An exposed β-strand beside a helical surface poses a mixed chemical problem: the strand offers backbone hydrogen bonds, while the helices present aromatic and aliphatic groups among charged ones. Such a site, on an antibiotic biosynthesis monooxygenase from Pseudomonas, was the target of a 77-residue minibinder. All structures, and the effect of every change, were inferred by computation rather than measured.

Target sequence: MNEVSPHAAASFTLLIAIESHPACRAELARHLGEYLERIRQHFGESQGCLGAELKLEPARLVGRLDWRRKEDWEMAWDCRHSGAELLGDSLMRLGARSIRFDSTASAA

Starting binder sequence: MRRRRRRTVRATISIVWSPGYLKVYIPYSSSDGDHVSADRVVVFEAELSDDDDRRRARLVRRAMRLYRRLLRRLFAR

Predicted structure:
Amino acid sequence: MNEVSPHAAASFTLLIAIESHPACRAELARHLGEYLERIRQHFGESQGCLGAELKLEPARLVGRLDWRRKEDWEMAWDCRHSGAELLGDSLMRLGARSIRFDSTASAA
Amino acid sequence: MRRRRRRTVRATISIVWSPGYLKVYIPYSSSDGDHVSADRVVVFEAELSDDDDRRRARLVRRAMRLYRRLLRRLFAR
């Protein structure tokens, strides 16, 4: 397992961590993966999304989005078709026991 | 004195939900500054009931909007 983050150019990172009963895991992974892919397709590198990854850990699912600038993430978050505002509720309805969004911004 | 202002500052804002509760909080930010007000805590908290889907949906939307607003203000110019 390589714990090295995508690099250096990202100043904003969103981590989405989900714990669930094992029976719900596959559907949750599919739903989160579809969200990440939608972001990658609509907001590629030229629009500031430097990476979108889904890691399937034994006890949890972790989605990661890396953005060059916080403002790039803001544009994506506010896009009506991204579904970001409803993502947490959708995951809870699919059986997530716990959902955590950790958004980390850096400034120099 | 200028060196203090050139250091990278990081801050994390979190939203957490479970079947019984919803929280938005600001955990401590990592900084090398001498004036760190650490230990910022929960800025929104609600208990959720499984019996009222409309109330739950309203609380989730309010929490998500607060979360977005806090992130938008973070390091705002």

Initially, the binder's first strand paired with the target strand from Ile99 to Ala107, and its helix lay against the target's Trp73, Trp77 and Glu85. Each change was made in, and compared with, the parent sequence, meaning the best design up to that step.

## Step 1: Trp17

Our model suggested that lysine in place of Trp17 enhanced recognition of the target. The tryptophan, in the binder's first strand, had rested against the target's Gly88, Met92, Ile99 and Phe101, pairing its backbone with Ile99. Lysine paired with Arg97 instead, and the strand slid by two residues, so that binder Val9 and Ala11 now met target Ala105 and Ser103. The gain probably came from this new register. Lys17 was carried forward.

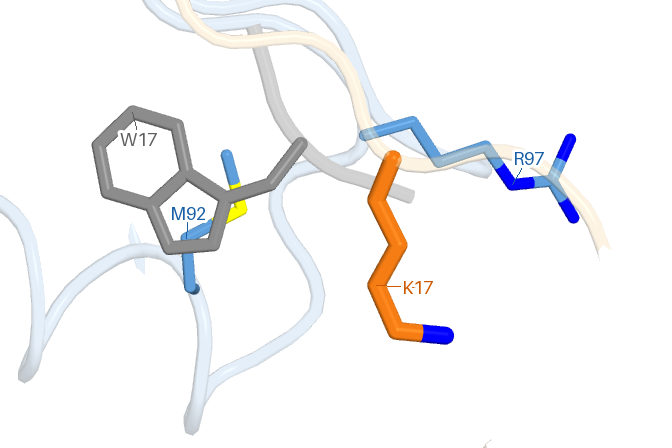
Lysine (orange) in place of Trp17 (gray, old binder laid onto the new pose), with target Met92 and Arg97 (blue). Dashes in these pictures mark polar contacts in a single prediction; some don't hold up in repeat predictions, and the text doesn't count them.

## Step 2: Thr8

Carrying leucine in place of Thr8, the binder was essentially unchanged in predicted binding. Threonine only grazed the target's Thr104, Ala105 and Ser106, and leucine grazed the last two, so this strand position apparently offered little surface to bury. Thr8 stayed.

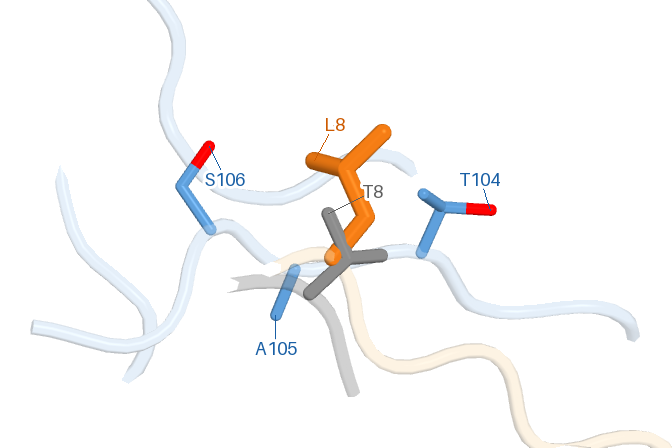
Leucine in place of Thr8, with target Thr104, Ala105 and Ser106.

## Step 3: Ile13

For modelled binding, leucine in place of Ile13 was beneficial. Both isomers made backbone hydrogen bonds with the target's Phe101 and nestled against it. Elsewhere, binder Lys17 gained contact with target Met92, while binder Met64 lost target Glu85. Branching farther from the backbone may have suited the aromatic ring better. Leu13 joined the parent sequence.

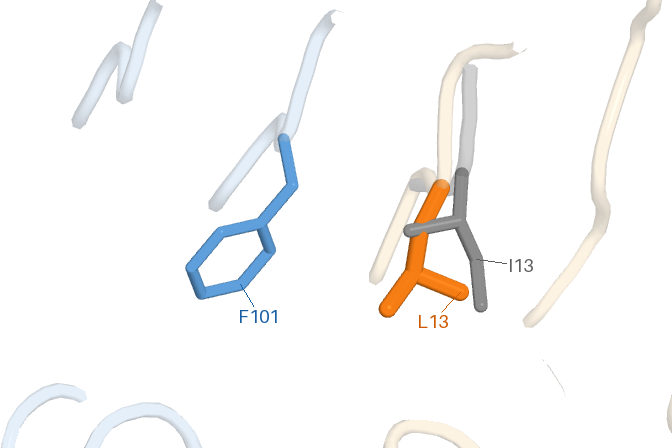
Leucine in place of Ile13, with target Phe101.

## Step 4: Tyr67

The predicted outcome of phenylalanine in place of Tyr67 was no appreciable change. From the binder's helix, tyrosine had hydrogen-bonded to the backbone of target Phe101 and Ser103 and to the Ser103 side chain. Phenylalanine lost these bonds but kept ring contact with Phe101 and added target Trp77, which may have compensated. Tyr67 was retained.

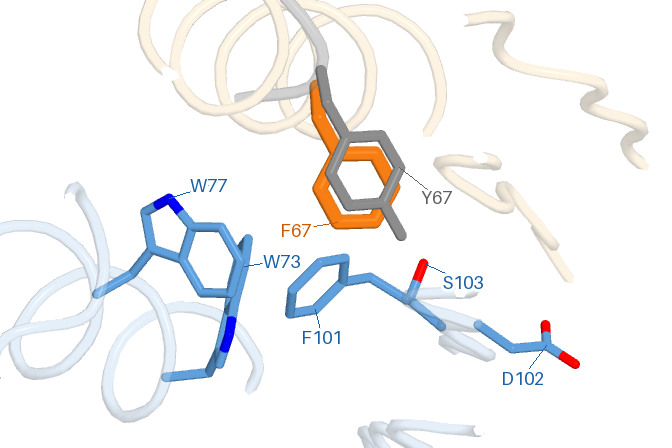
Phenylalanine in place of Tyr67, with target Trp73, Trp77, Phe101, Asp102 and Ser103.

## Step 5: Arg54

With glutamate in place of Arg54, the complex was predicted to be tighter than that of the parent sequence. Neither residue at this helix position made steady contact with the target, so direct contacts did not explain the gain. Binder Arg56 stopped resting against target Arg93, and less positive charge on the arginine-rich helix may have helped. Glu54 was adopted.

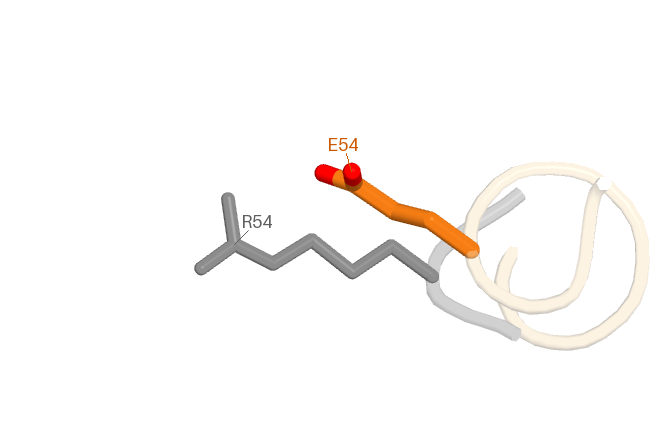
Glutamate in place of Arg54, with no target residue near enough to be drawn.

## Step 6: Ala11

Our model suggested that valine in place of Ala11 strongly hindered recognition. Backbone pairing with the target's Ser103 survived, and the contacts showed no clear cause. The branched side chain may have been too large for this position in the middle of the paired strand. Ala11 was kept.

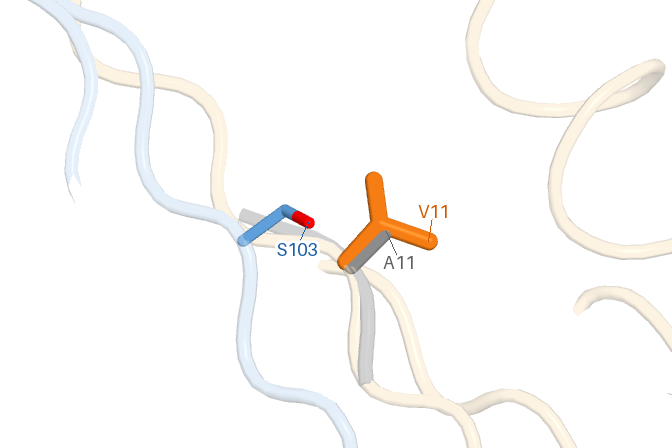
Valine in place of Ala11, with target Ser103.

## Step 7: Ser14

Carrying threonine in place of Ser14, the binder was expected to bind about as well as before. Serine lightly brushed the target's Ile99 and Arg100, whereas threonine, with its extra methyl group, leaned on Arg100. That added contact across the strands brought no evident benefit, and Ser14 remained.

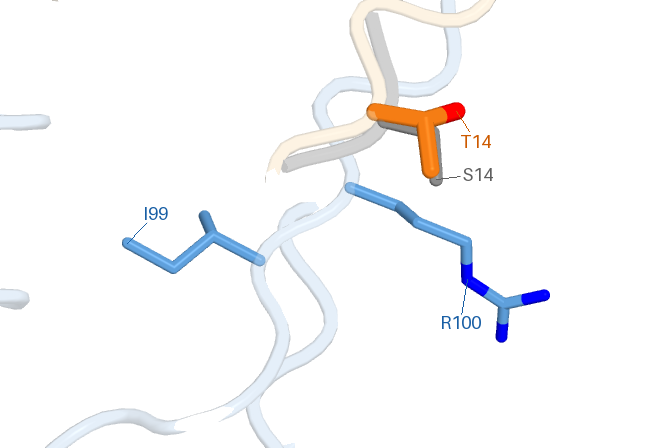
Threonine in place of Ser14, with target Ile99 and Arg100.

## Step 8: Arg61

For predicted binding, histidine in place of Arg61 was detrimental. Arginine had reached from the binder's helix to lie against target Leu86; histidine only skimmed Glu85, Leu86 and Asp89. The shorter, largely uncharged residue probably matched this leucine and its acidic neighbours less well. Arg61 stayed.

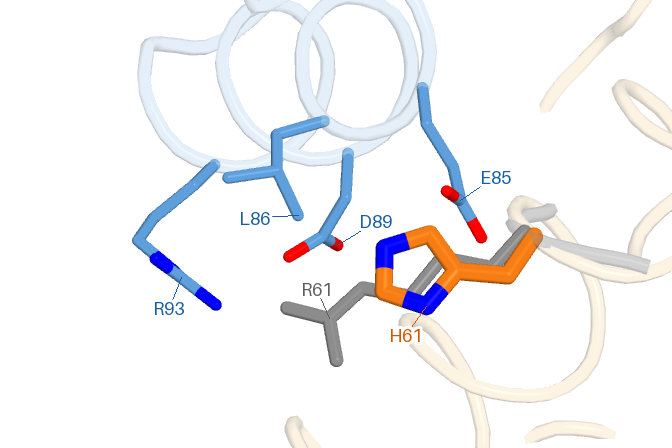
Histidine in place of Arg61, with target Glu85, Leu86, Asp89 and Arg93.

## Step 9: Val9

The modelled outcome of alanine in place of Val9 was a loss in engagement. Pairing with the target's Ala105 persisted, but binder Phe75 moved off target Phe12 and Lys70 and onto Ser106 and Ala107. Valine, which favors strand geometry, may have supported this end of the interface, and it was retained.

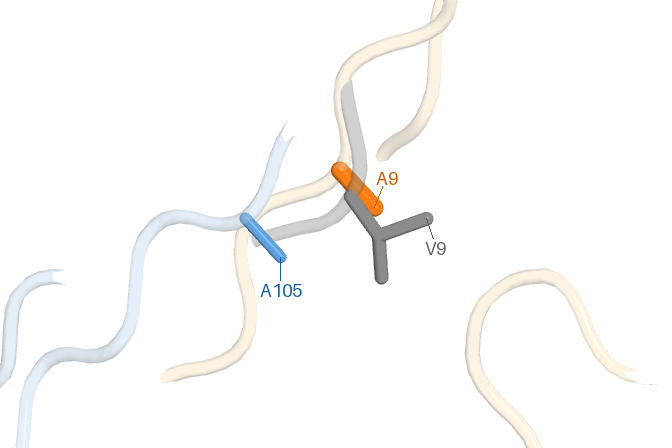
Alanine in place of Val9, with target Ala105.

## Step 10: Ala38

With threonine in place of Ala38, the complex was predicted to be about as tight as before. In the binder's third strand, neither residue touched the target consistently, which fitted the neutral result. The change was not kept.

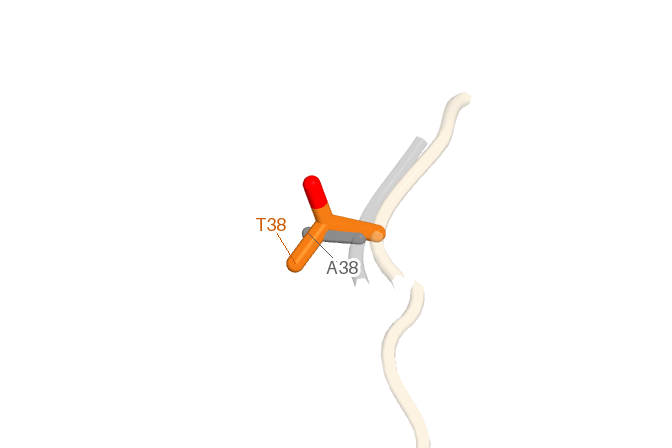
Threonine in place of Ala38, with no target residue within drawing distance.

## Step 11: Met64

Our model suggested that phenylalanine in place of Met64 severely hindered recognition. Methionine had extended from the helix to the target's Trp77 and Phe101. Phenylalanine also reached Ala84, Glu85 and Gly88, yet binder Leu13, Arg61 and Arg65 lost their packing against target Phe101, Leu86 and Glu85, respectively. The rigid ring probably displaced neighbours that flexible methionine accommodated. Met64 remained.

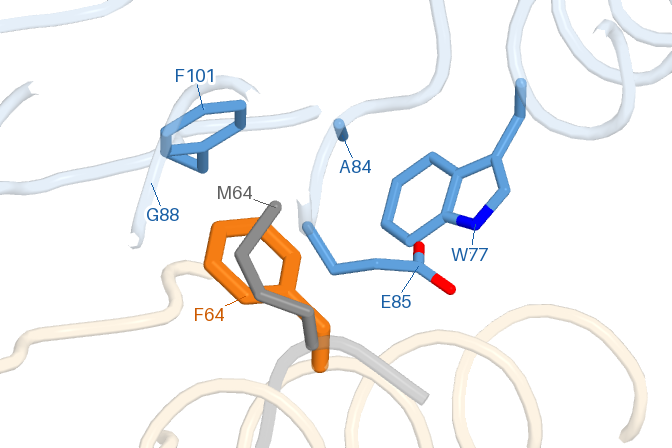
Phenylalanine in place of Met64, with target Trp77, Ala84, Glu85, Gly88 and Phe101.

## Step 12: Ile15

Carrying arginine in place of Ile15, the binder was greatly impaired in predicted binding. Isoleucine had touched the target's Met92 and paired with Ile99. Arginine still touched Met92 and hydrogen-bonded to its backbone, but paired with Arg97 as the strand slid two residues farther. A charged group seemed ill suited to the nonpolar spot that isoleucine had filled. Ile15 was kept.

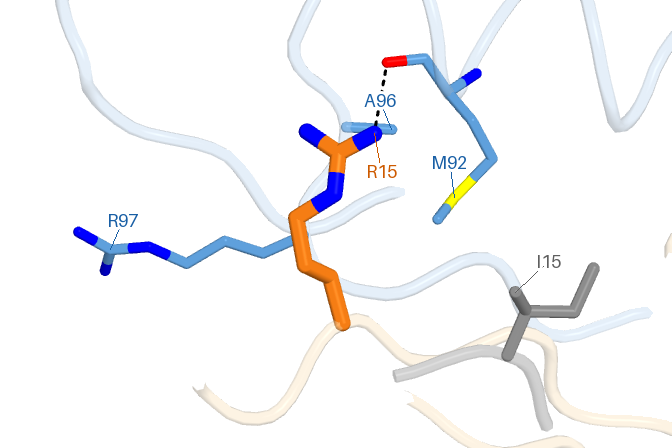
Arginine in place of Ile15, the old binder laid onto the new pose, with target Met92, Ala96 and Arg97.

## Step 13: Arg68

For computed binding, serine in place of Arg68 was highly detrimental. This helix arginine had lain along the target's Trp73 and Trp77 and formed salt bridges with Glu74 and Asp78. Serine managed only a hydrogen bond to Trp77, although binder Arg72 took up a salt bridge with Asp78. Both length and charge probably mattered at this aromatic, acidic patch. Arg68 stayed.

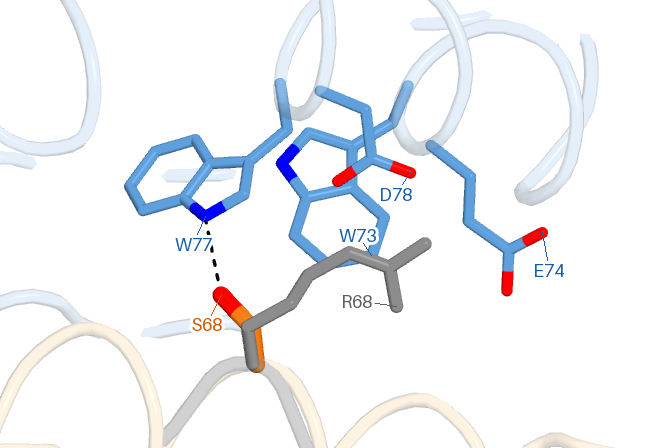
Serine in place of Arg68, with target Trp73, Glu74, Trp77 and Asp78.

## Step 14: Lys17

The predicted outcome of threonine in place of Lys17 was a loss. Threonine preserved the contact with target Met92 and the pairing with Arg97, and also pressed against Arg97. The contacts thus left the loss unexplained, though lysine's length or charge may have contributed. Lys17 was retained.

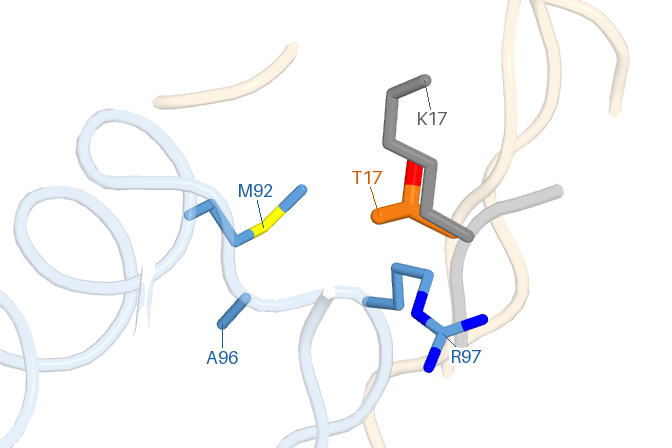
Threonine in place of Lys17, with target Met92, Ala96 and Arg97.

## Step 15: Arg5

With lysine in place of Arg5, the modelled complex was about as tight as before. Arginine, in the binder's N-terminal loop, had only brushed the target's Ala107 and Ala108; lysine kept the charge and made no lasting contact. Little appeared to be at stake, and Arg5 remained.

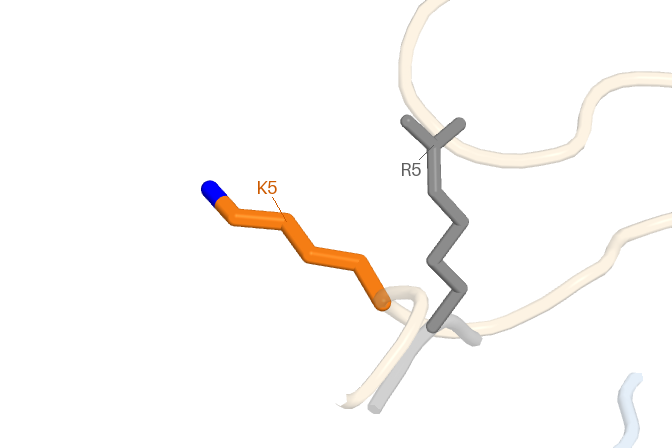
Lysine in place of Arg5, with no target residue close enough to appear.

## Step 16: Arg72

Our model suggested that glutamate in place of Arg72 did not appreciably affect recognition. In the parent sequence this helix arginine made only glancing contact with target Asp78, and glutamate made no steady contact. The position was probably too peripheral for its charge to matter. Arg72 stayed.

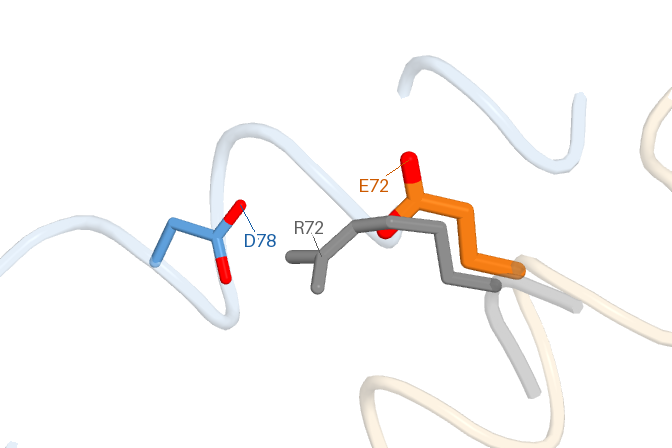
Glutamate in place of Arg72, with target Asp78.

## Step 17: Leu71

Carrying phenylalanine in place of Leu71, the binder was severely impaired in modelled binding. Leucine sat against the target's Trp73 and Ser103. Phenylalanine additionally reached target Phe12, but binder Phe75 lost that partner, and farther along the helix Arg56 and Arg61 parted from target Met92 and Leu86. The larger ring probably disturbed the seating of the helix. Leu71 was kept.

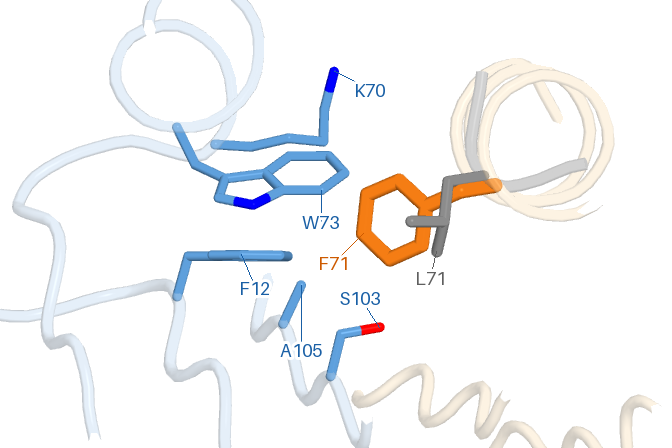
Phenylalanine in place of Leu71, with target Phe12, Lys70, Trp73, Ser103 and Ala105.

## Step 18: Val9

For predicted binding, tryptophan in place of Val9 was detrimental. The backbone still paired with target Ala105, but the indole found no firm contact of its own. Since alanine had also fared worse, the position seemed to prefer valine's intermediate size or β-branching. Val9 remained.

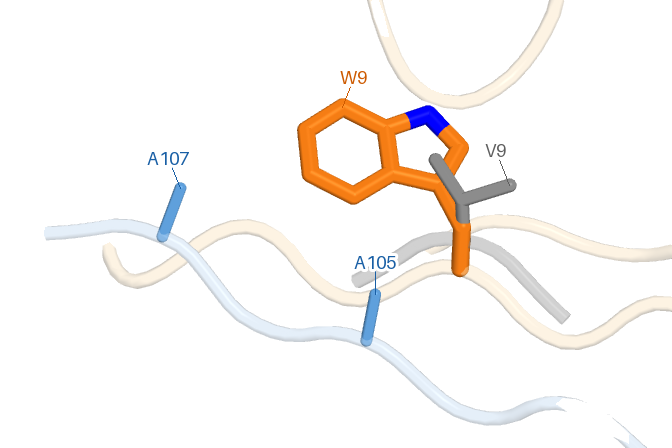
Tryptophan in place of Val9, with target Ala105 and Ala107.

## Step 19: Lys17

The computed outcome of leucine in place of Lys17 was a large loss in engagement. Leucine settled against the target's Gly88, Met92 and Ile99 and paired with Ile99 rather than Arg97, much as the original tryptophan had. Binder Arg68 also lost its salt bridge with target Glu74. A large hydrophobic residue here apparently drew the strand end toward a less favorable pairing. Lys17 was retained.

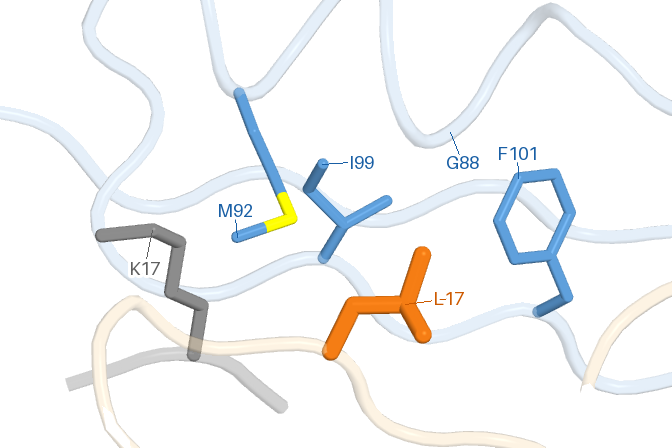
Leucine in place of Lys17, the old binder laid onto the new pose, with target Gly88, Met92, Ile99 and Phe101.

## The final design and the site's preferences

The best design overall, reached at step 5, combined Leu13, Lys17 and Glu54. It was predicted to bind far better than the starting sequence, with a confidently modelled interface.

Final binder sequence: MRRRRRRTVRATLSIVKSPGYLKVYIPYSSSDGDHVSADRVVVFEAELSDDDDERRARLVRRAMRLYRRLLRRLFAR

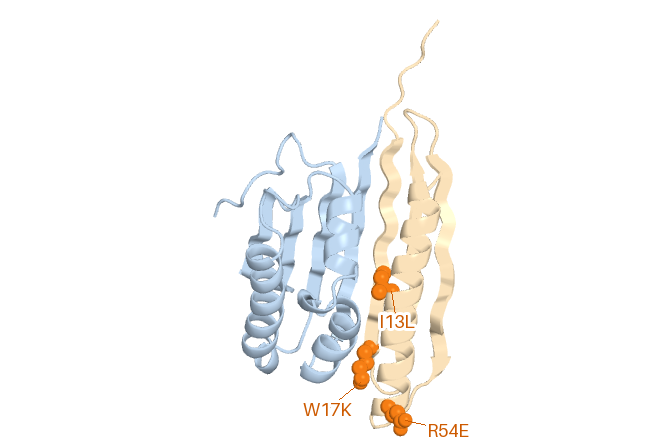
The final complex, with the target in pale blue, the binder in pale orange and the side chains that differ from the start as orange spheres.

The predictions favored a binder strand whose odd-numbered residues from 7 to 17 paired with the target from Ala107 back to Arg97. Along it, they favored valine at 9, small alanine at 11, leucine at 13 against target Phe101, and nonpolar isoleucine at 15 against target Met92. At 17, lysine surpassed threonine, and the large hydrophobic residues that paired with target Ile99 were best avoided.

On the binder's helix, they favored flexible methionine at 64 and leucine at 71 against the target's aromatic residues, with either tyrosine or phenylalanine at 67. Long, cationic arginine was preferred at 61, beside target Leu86, and especially at 68, across target Trp73, Glu74, Trp77 and Asp78. Glutamate was favored at 54 despite making no steady contact, while positions 5, 8, 14, 38 and 72 tolerated the changes tried. The largest predicted penalties came from added bulk at 11, 64 or 71, arginine at 15, leucine at 17 and shortening Arg68, even where the new side chain touched more of the target.